# Nanobody mutations against a Caulobacter nuclear transport factor 2 family protein

The target is a nuclear transport factor 2 family protein from an unclassified Caulobacter.

Target sequence: MTLCLPEFIHRYFAAEAAGNSAELAATFAPDGAVRDEGRDIRGAAAIAAWIDAAKARYGNTTEPLRTFEAGGRIHVIARVTGNFPGSPIELDHRFTQSRLGITSLEIG

Starting nanobody, numbered sequentially along the chain: EVKLVESGGGLVQPGGSLRLSCAASGSVSRLNVMGWYRQTPGKQRDLVADITSDGITRYGDSVKGRFTISRDNTKNTVYLQMNSLKPEDTAVYYCYGRLGYLAGYWGQGTQVTVSS

Modelled complex:
């Protein structure tokens, strides 16, 4: 059974699964950002570095489980498995997007 | 290093209430997510509730309508109000918090027992 996700968000998870950080970053709009640790991470190089650093540290893999819309955001609940205490854990990936790509991602 | 300290567990009769608290120390930054998981022997930890720094909540299906999560960002503290407790709620309740994507921390756990 396959989740029905908007195209850029589908590509985000596919690129994450393939370990392709450049393609993951390319799913973001030019003004898109990842919010992590209270900071906005903007631009393809920074976003690719962000996911590369996580994968290097945690070896994480992500499996989308379900999706819903709330508060103007697209929520994807995904199981994240990796080298961290309490793995696996279900995390809420909260996206916004435009016709140019993902405009924001915050994982909670 | 962030440390999470739980309080408020104990023994309560069915239909009763408890309030759990968890305070984070050793961090200057506000945790992105704080919340509670619970575990019975031989089973995985299950989400009870969590809450983001901007107030987005999640609840496990079995506790919706009975439990309420809240947080005080100025004290880095999360609270769980547990009403209408059932024997099935008996578990060790763990505080959980995350600074970032996968930079998460767990408390030591507090026992909640619902029994006559």

All structures and outcomes here come from computational prediction, and none has been confirmed by experiment.

## Step 1: V33P

V33P, in CDR1, scores below the starting design, which remains the template, the best design so far. Val33 rests against Gly108, the target's last residue, whereas Pro33 finds no lasting partner and the nanobody shifts. The binder also loses hydrogen bonds from Asn32 and Arg98 to the backbone of target Ile107 and Gly108, along with the packing of its Ile56 on target Arg94.

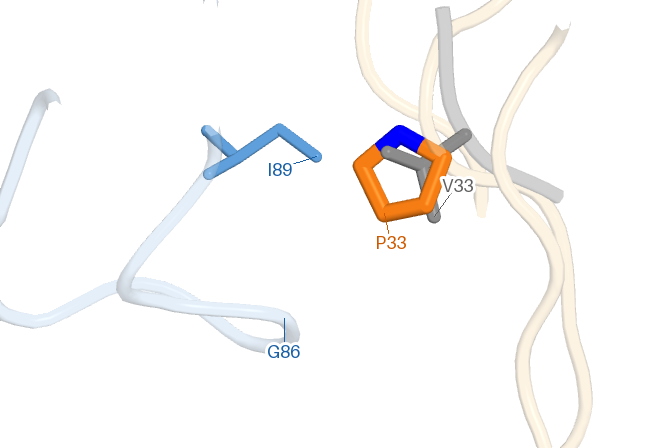
V33P near target Gly86 and Ile89, with the old binder laid onto the new pose, the old side chain gray, the new one orange and target residues blue. The close-ups each come from a single predicted structure, whose polar contacts are dashed; the text counts only contacts that most of the models share.

## Step 2: N32D

With N32D in CDR1, predicted binding is reduced. Asn32 hydrogen-bonds to the backbone of target Ile107, while Asp32 only grazes target Glu37, and binder Ile56 leaves target Arg94. Aspartate lacks the amide's hydrogen-bond donor and brings negative charge near a glutamate, either of which may hurt.

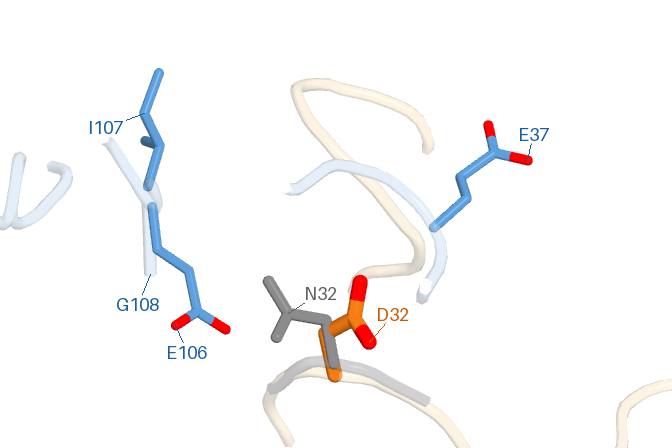
N32D with target Glu37, Glu106, Ile107 and Gly108.

## Step 3: R98V

The CDR3 mutation R98V comes out far behind in the prediction. Arg98 lies against target Gly108 and hydrogen-bonds to its backbone. With valine the model cannot place the nanobody reliably, so there are no new contacts to read. A short, branched side chain may be unable to reach the target from here.

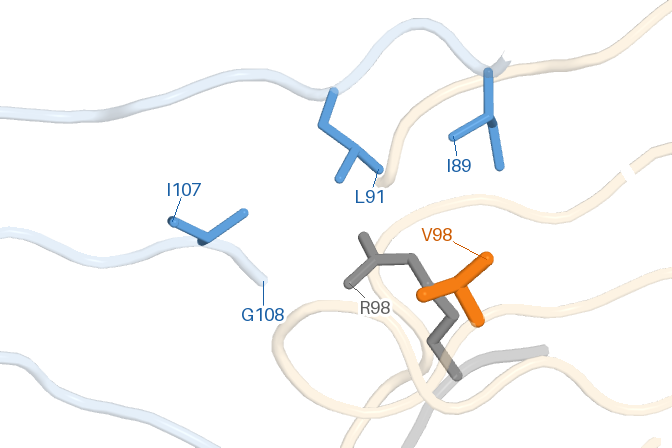
R98V with target Ile89, Leu91, Ile107 and Gly108.

## Step 4: G100D

G100D, also in CDR3, makes the nanobody much less likely to bind, by the model. Gly100 brushes target Asp36 and Glu37, and the mutant has no dependable docked position. Aspartate is probably repelled by this acidic pair, though the loop may also need glycine's small size or backbone freedom.

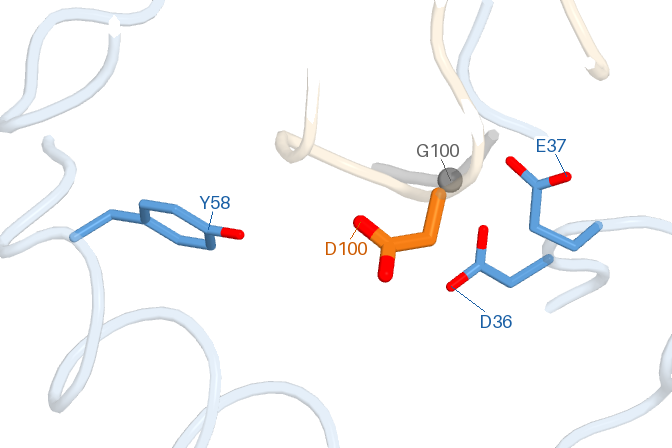
G100D beside target Asp36, Glu37 and Tyr58.

## Step 5: L102V

L102V underperforms the template by a wide margin in silico. Leu102 of CDR3 nestles among target Tyr58, Asn60, Val80 and Phe84, a largely hydrophobic pocket, while valine yields no trustworthy complex. Valine is hydrophobic too, but it is shorter and branches closer to the backbone, which suggests that shape matters here.

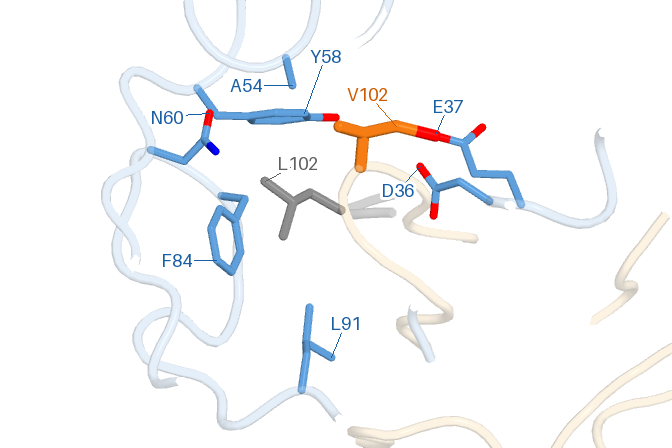
L102V with nearby target residues, including Tyr58, Asn60 and Phe84.

## Step 6: A103S

Predicted binding is improved by A103S in CDR3, and this mutant becomes the template. Ala103 makes only glancing contact with target Tyr58, whereas Ser103 hydrogen-bonds to target Glu37. The hydroxyl offers the carboxylate a donor with little added bulk, a plausible source of the gain.

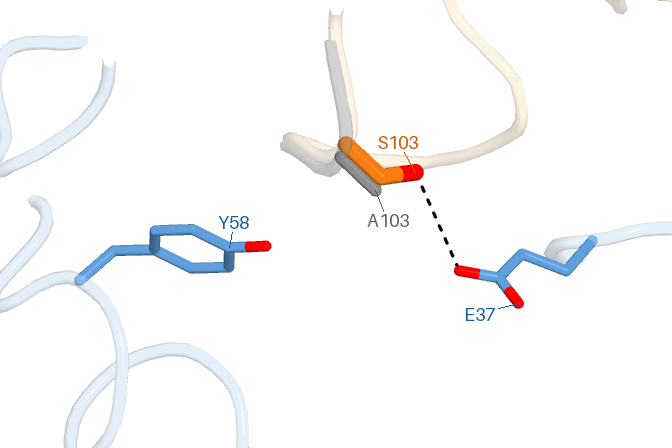
A103S with target Glu37 and Tyr58.

## Step 7: V33N

V33N scores below the new template. Binder Asn33 sits against target Gly108 just as valine does, so the contacts do not explain the drop. One possibility is the cost of partly burying an amide without a hydrogen-bond partner.

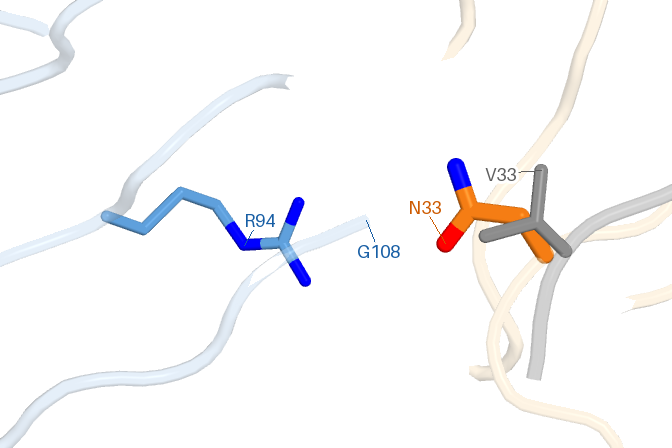
V33N with target Arg94 and Gly108.

## Step 8: V33T

V33T leaves predicted binding essentially unchanged, and the template keeps valine. Binder Thr33 only skims target Gly108, where valine packs, but binder Arg98 gains contact with target Leu91. Threonine closely resembles valine in shape, which may be why it is tolerated.

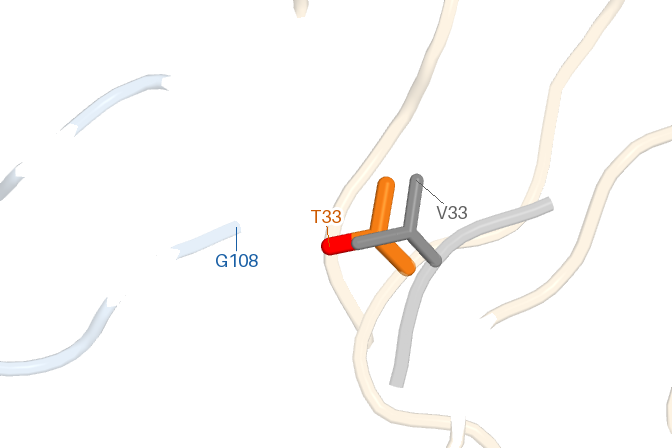
V33T next to target Gly108.

## Step 9: I56R

The CDR2 mutation I56R falls far behind the template in the prediction. Ile56 leans on target Arg94, while Arg56 forms a salt bridge with target Glu90 but also approaches the positive charge of target Arg66.

The nanobody moves, and its Arg58 loses a hydrogen bond to the backbone of target Glu90. Binder Val33 slides from target Gly108 to Ile89, binder Tyr37 trades target Ile89 for a bond to the Gly86 backbone, and binder Asn32 meets target Leu91. The new contacts apparently do not make up for the repulsion and displacement.

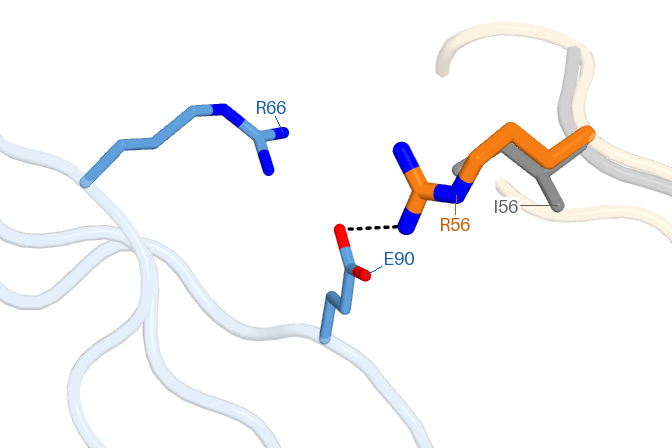
I56R with target Arg66 and Glu90, the old binder laid onto the new pose.

## Step 10: L102E

L102E sharply reduces predicted binding. Binder Leu102 occupies the pocket of target Tyr58, Asn60, Val80 and Phe84, and with glutamate the model settles on no reliable arrangement. Burying a carboxylate among mostly nonpolar side chains is costly, which is the likely reason.

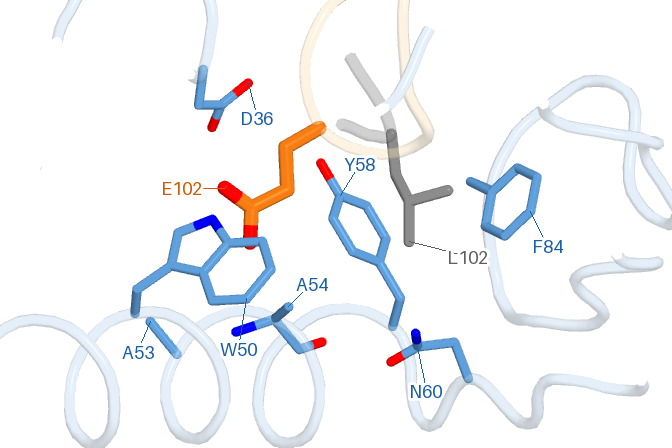
L102E among target residues including Asp36, Trp50, Tyr58 and Phe84.

## Step 11: R98M

R98M outperforms the template in silico and is carried forward alongside A103S. Where binder Arg98 contacts target Gly108 and bonds to its backbone, Met98 lies against Leu91 on a target strand. The gain comes even though binder Ser103 loses its hydrogen bond to target Glu37.

Methionine is long and flexible like arginine, but its uncharged end suits a leucine neighbour. Together with the large loss for valine, this suggests that position 98 needs reach and can do without charge.

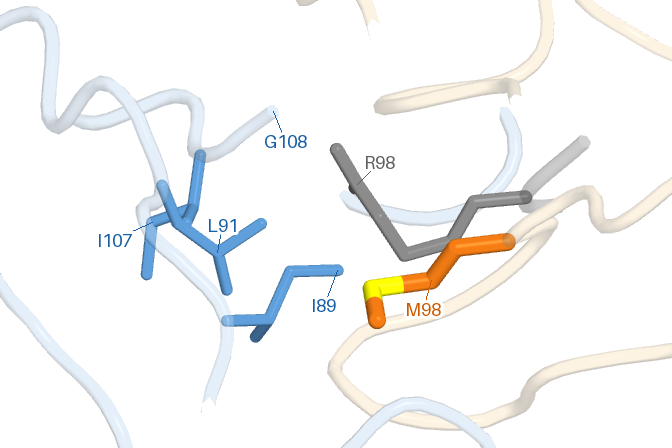
R98M with target Ile89, Leu91, Ile107 and Gly108.

## Step 12: V33P

On the template carrying A103S and R98M, V33P comes out ahead in the prediction and is kept. In this background binder Val33 rests on target Ile89 and Leu91, and Pro33 contacts target Gly108 instead. Binder Asn32 switches its hydrogen bond from the backbone of target Ile107 to Glu106.

The same mutation scores below the starting design in step 1, so its effect depends on its surroundings. Replacing Arg98 may free room for proline beside target Gly108, but the backgrounds also differ at binder position 103, and neither change is isolated as the cause.

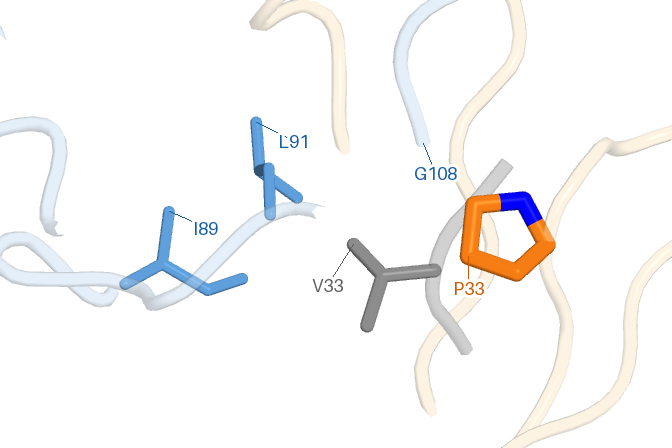
V33P with target Ile89, Leu91 and Gly108.

## Step 13: S103R

By the model, the S103R mutant is far less likely to bind. Binder Ser103 lightly touches target Tyr58, while Arg103 ends up near the like charge of target Arg39, and the nanobody is displaced. Binder Asn32 loses its bond to target Glu106, and binder Pro33 moves from target Gly108 to Ile89. Binder Tyr37 leaves target Ile89 to contact Pro85 and bond to the Gly86 backbone. Repulsion and added bulk are both plausible causes.

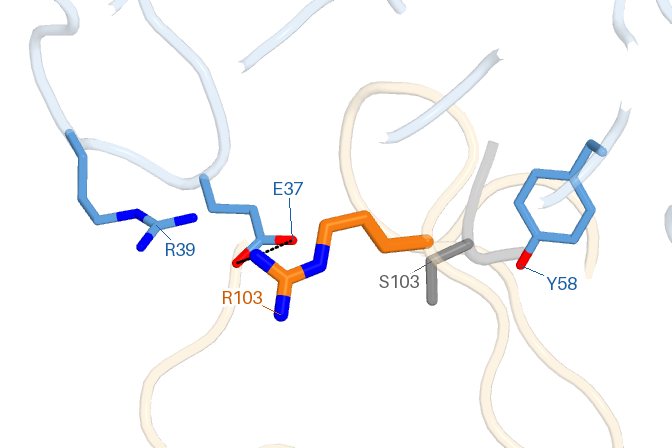
S103R with target Glu37, Arg39 and Tyr58.

## Step 14: L102P

L102P scores about level with the template, which retains leucine. Binder Pro102 keeps the contacts with target Tyr58, Asn60, Val80 and Phe84. Next to it, Tyr101 gains a hydrogen bond to target Asn60 and packing against target Leu91, and binder Ser103 settles on target Tyr58.

Since proline is tolerated, small size alone cannot explain the loss with valine. The nonpolar ring may hold the loop in a shape that still fits the pocket.

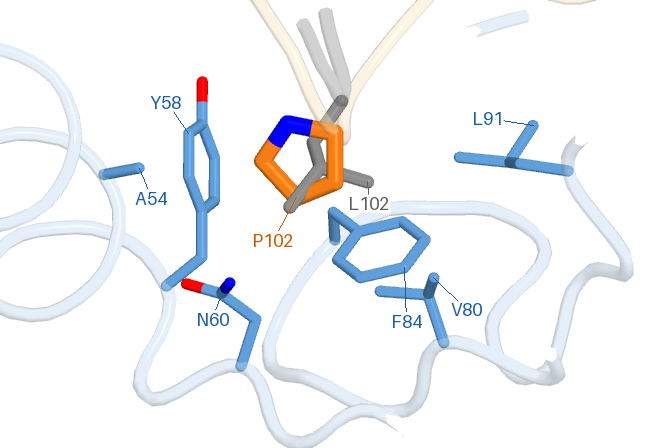
L102P among target residues including Tyr58, Asn60, Val80 and Phe84.

## Step 15: R58Q

Predicted binding is greatly reduced by R58Q in CDR2. Both Arg58 and Gln58 hydrogen-bond to the backbone of target Glu90. Elsewhere, binder Asn32 loses its bond to target Glu106, and binder Pro33 picks up target Leu91. These changes hardly account for so large a drop, and arginine's positive charge near the acidic Glu90 may be what is missed.

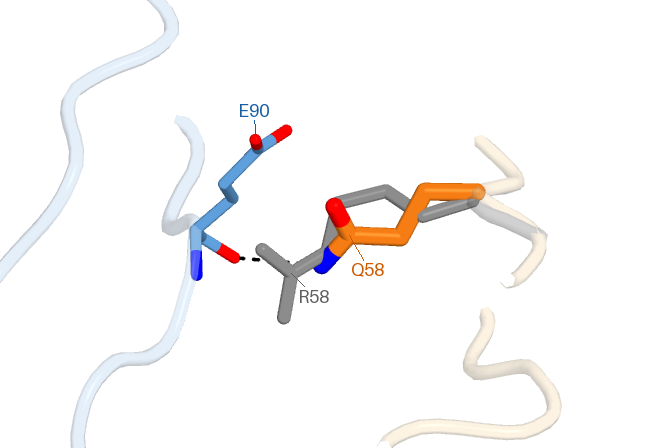
R58Q beside target Glu90.

## Step 16: L99R

L99R, in CDR3, underperforms the template in silico. Leu99 makes only marginal contact with target Glu37, and Arg99 forms a salt bridge with it. The contacts leave the loss unexplained, although a salt bridge need not repay the cost of desolvating and ordering a long side chain.

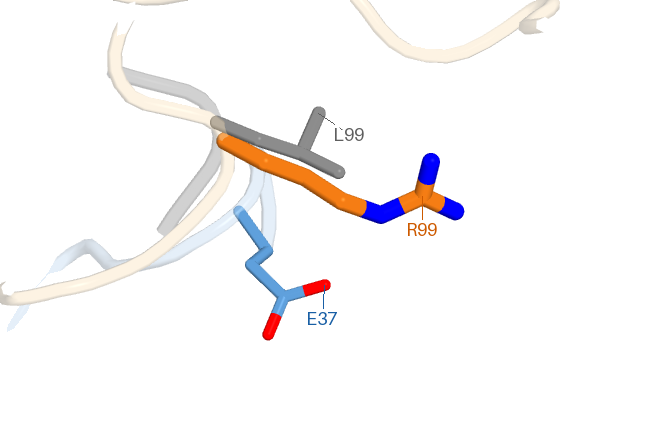
L99R beside target Glu37.

## V33P, R98M and A103S together

The best design overall carries V33P, R98M and A103S. It scores far above the starting nanobody, and the model is confident of its interface.

Final sequence: EVKLVESGGGLVQPGGSLRLSCAASGSVSRLNPMGWYRQTPGKQRDLVADITSDGITRYGDSVKGRFTISRDNTKNTVYLQMNSLKPEDTAVYYCYGMLGYLSGYWGQGTQVTVSS

In this complex, binder Asp54 forms a salt bridge with target Arg73, whereas in the starting design it lies near the like charge of target Glu106. That change cannot be assigned to any one mutation.

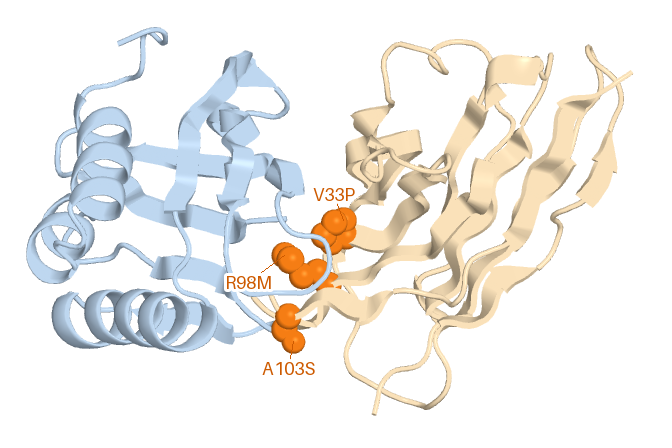
The whole final complex, with the target pale blue, the binder pale orange and the side chains from V33P, R98M and A103S as orange spheres.

## What the target wants from a binder

The predictions favor a largely hydrophobic CDR3. Position 102 takes leucine or proline in the pocket of target Tyr58, Asn60, Val80 and Phe84, and position 98 does best with a long, nonpolar methionine against target Leu91. Glycine is preferred to aspartate at binder position 100, and a small, polar serine does best at 103.

In CDR1, the model favors asparagine at 32 for hydrogen bonding near the target's C-terminus, and proline at 33 once Met98 and Ser103 are present. In CDR2, it favors keeping Ile56 and the positively charged Arg58, which bonds to the backbone of target Glu90.

Other modelled contacts come from positions untested by mutation. Binder Tyr101 lies against target Trp50, Ala54 and Ile107 and bonds through its backbone to target Asp36. Binder Tyr37 and Tyr96 cover target Ile89, and binder Trp106 rests on the target's Pro85–Gly86 loop.

The predictions disfavor acidic residues at binder positions 32, 100 and 102, valine at 98 or 102, asparagine at 33 and glutamine at 58. They also disfavor a new arginine at 56, 99 or 103, even where it forms a salt bridge.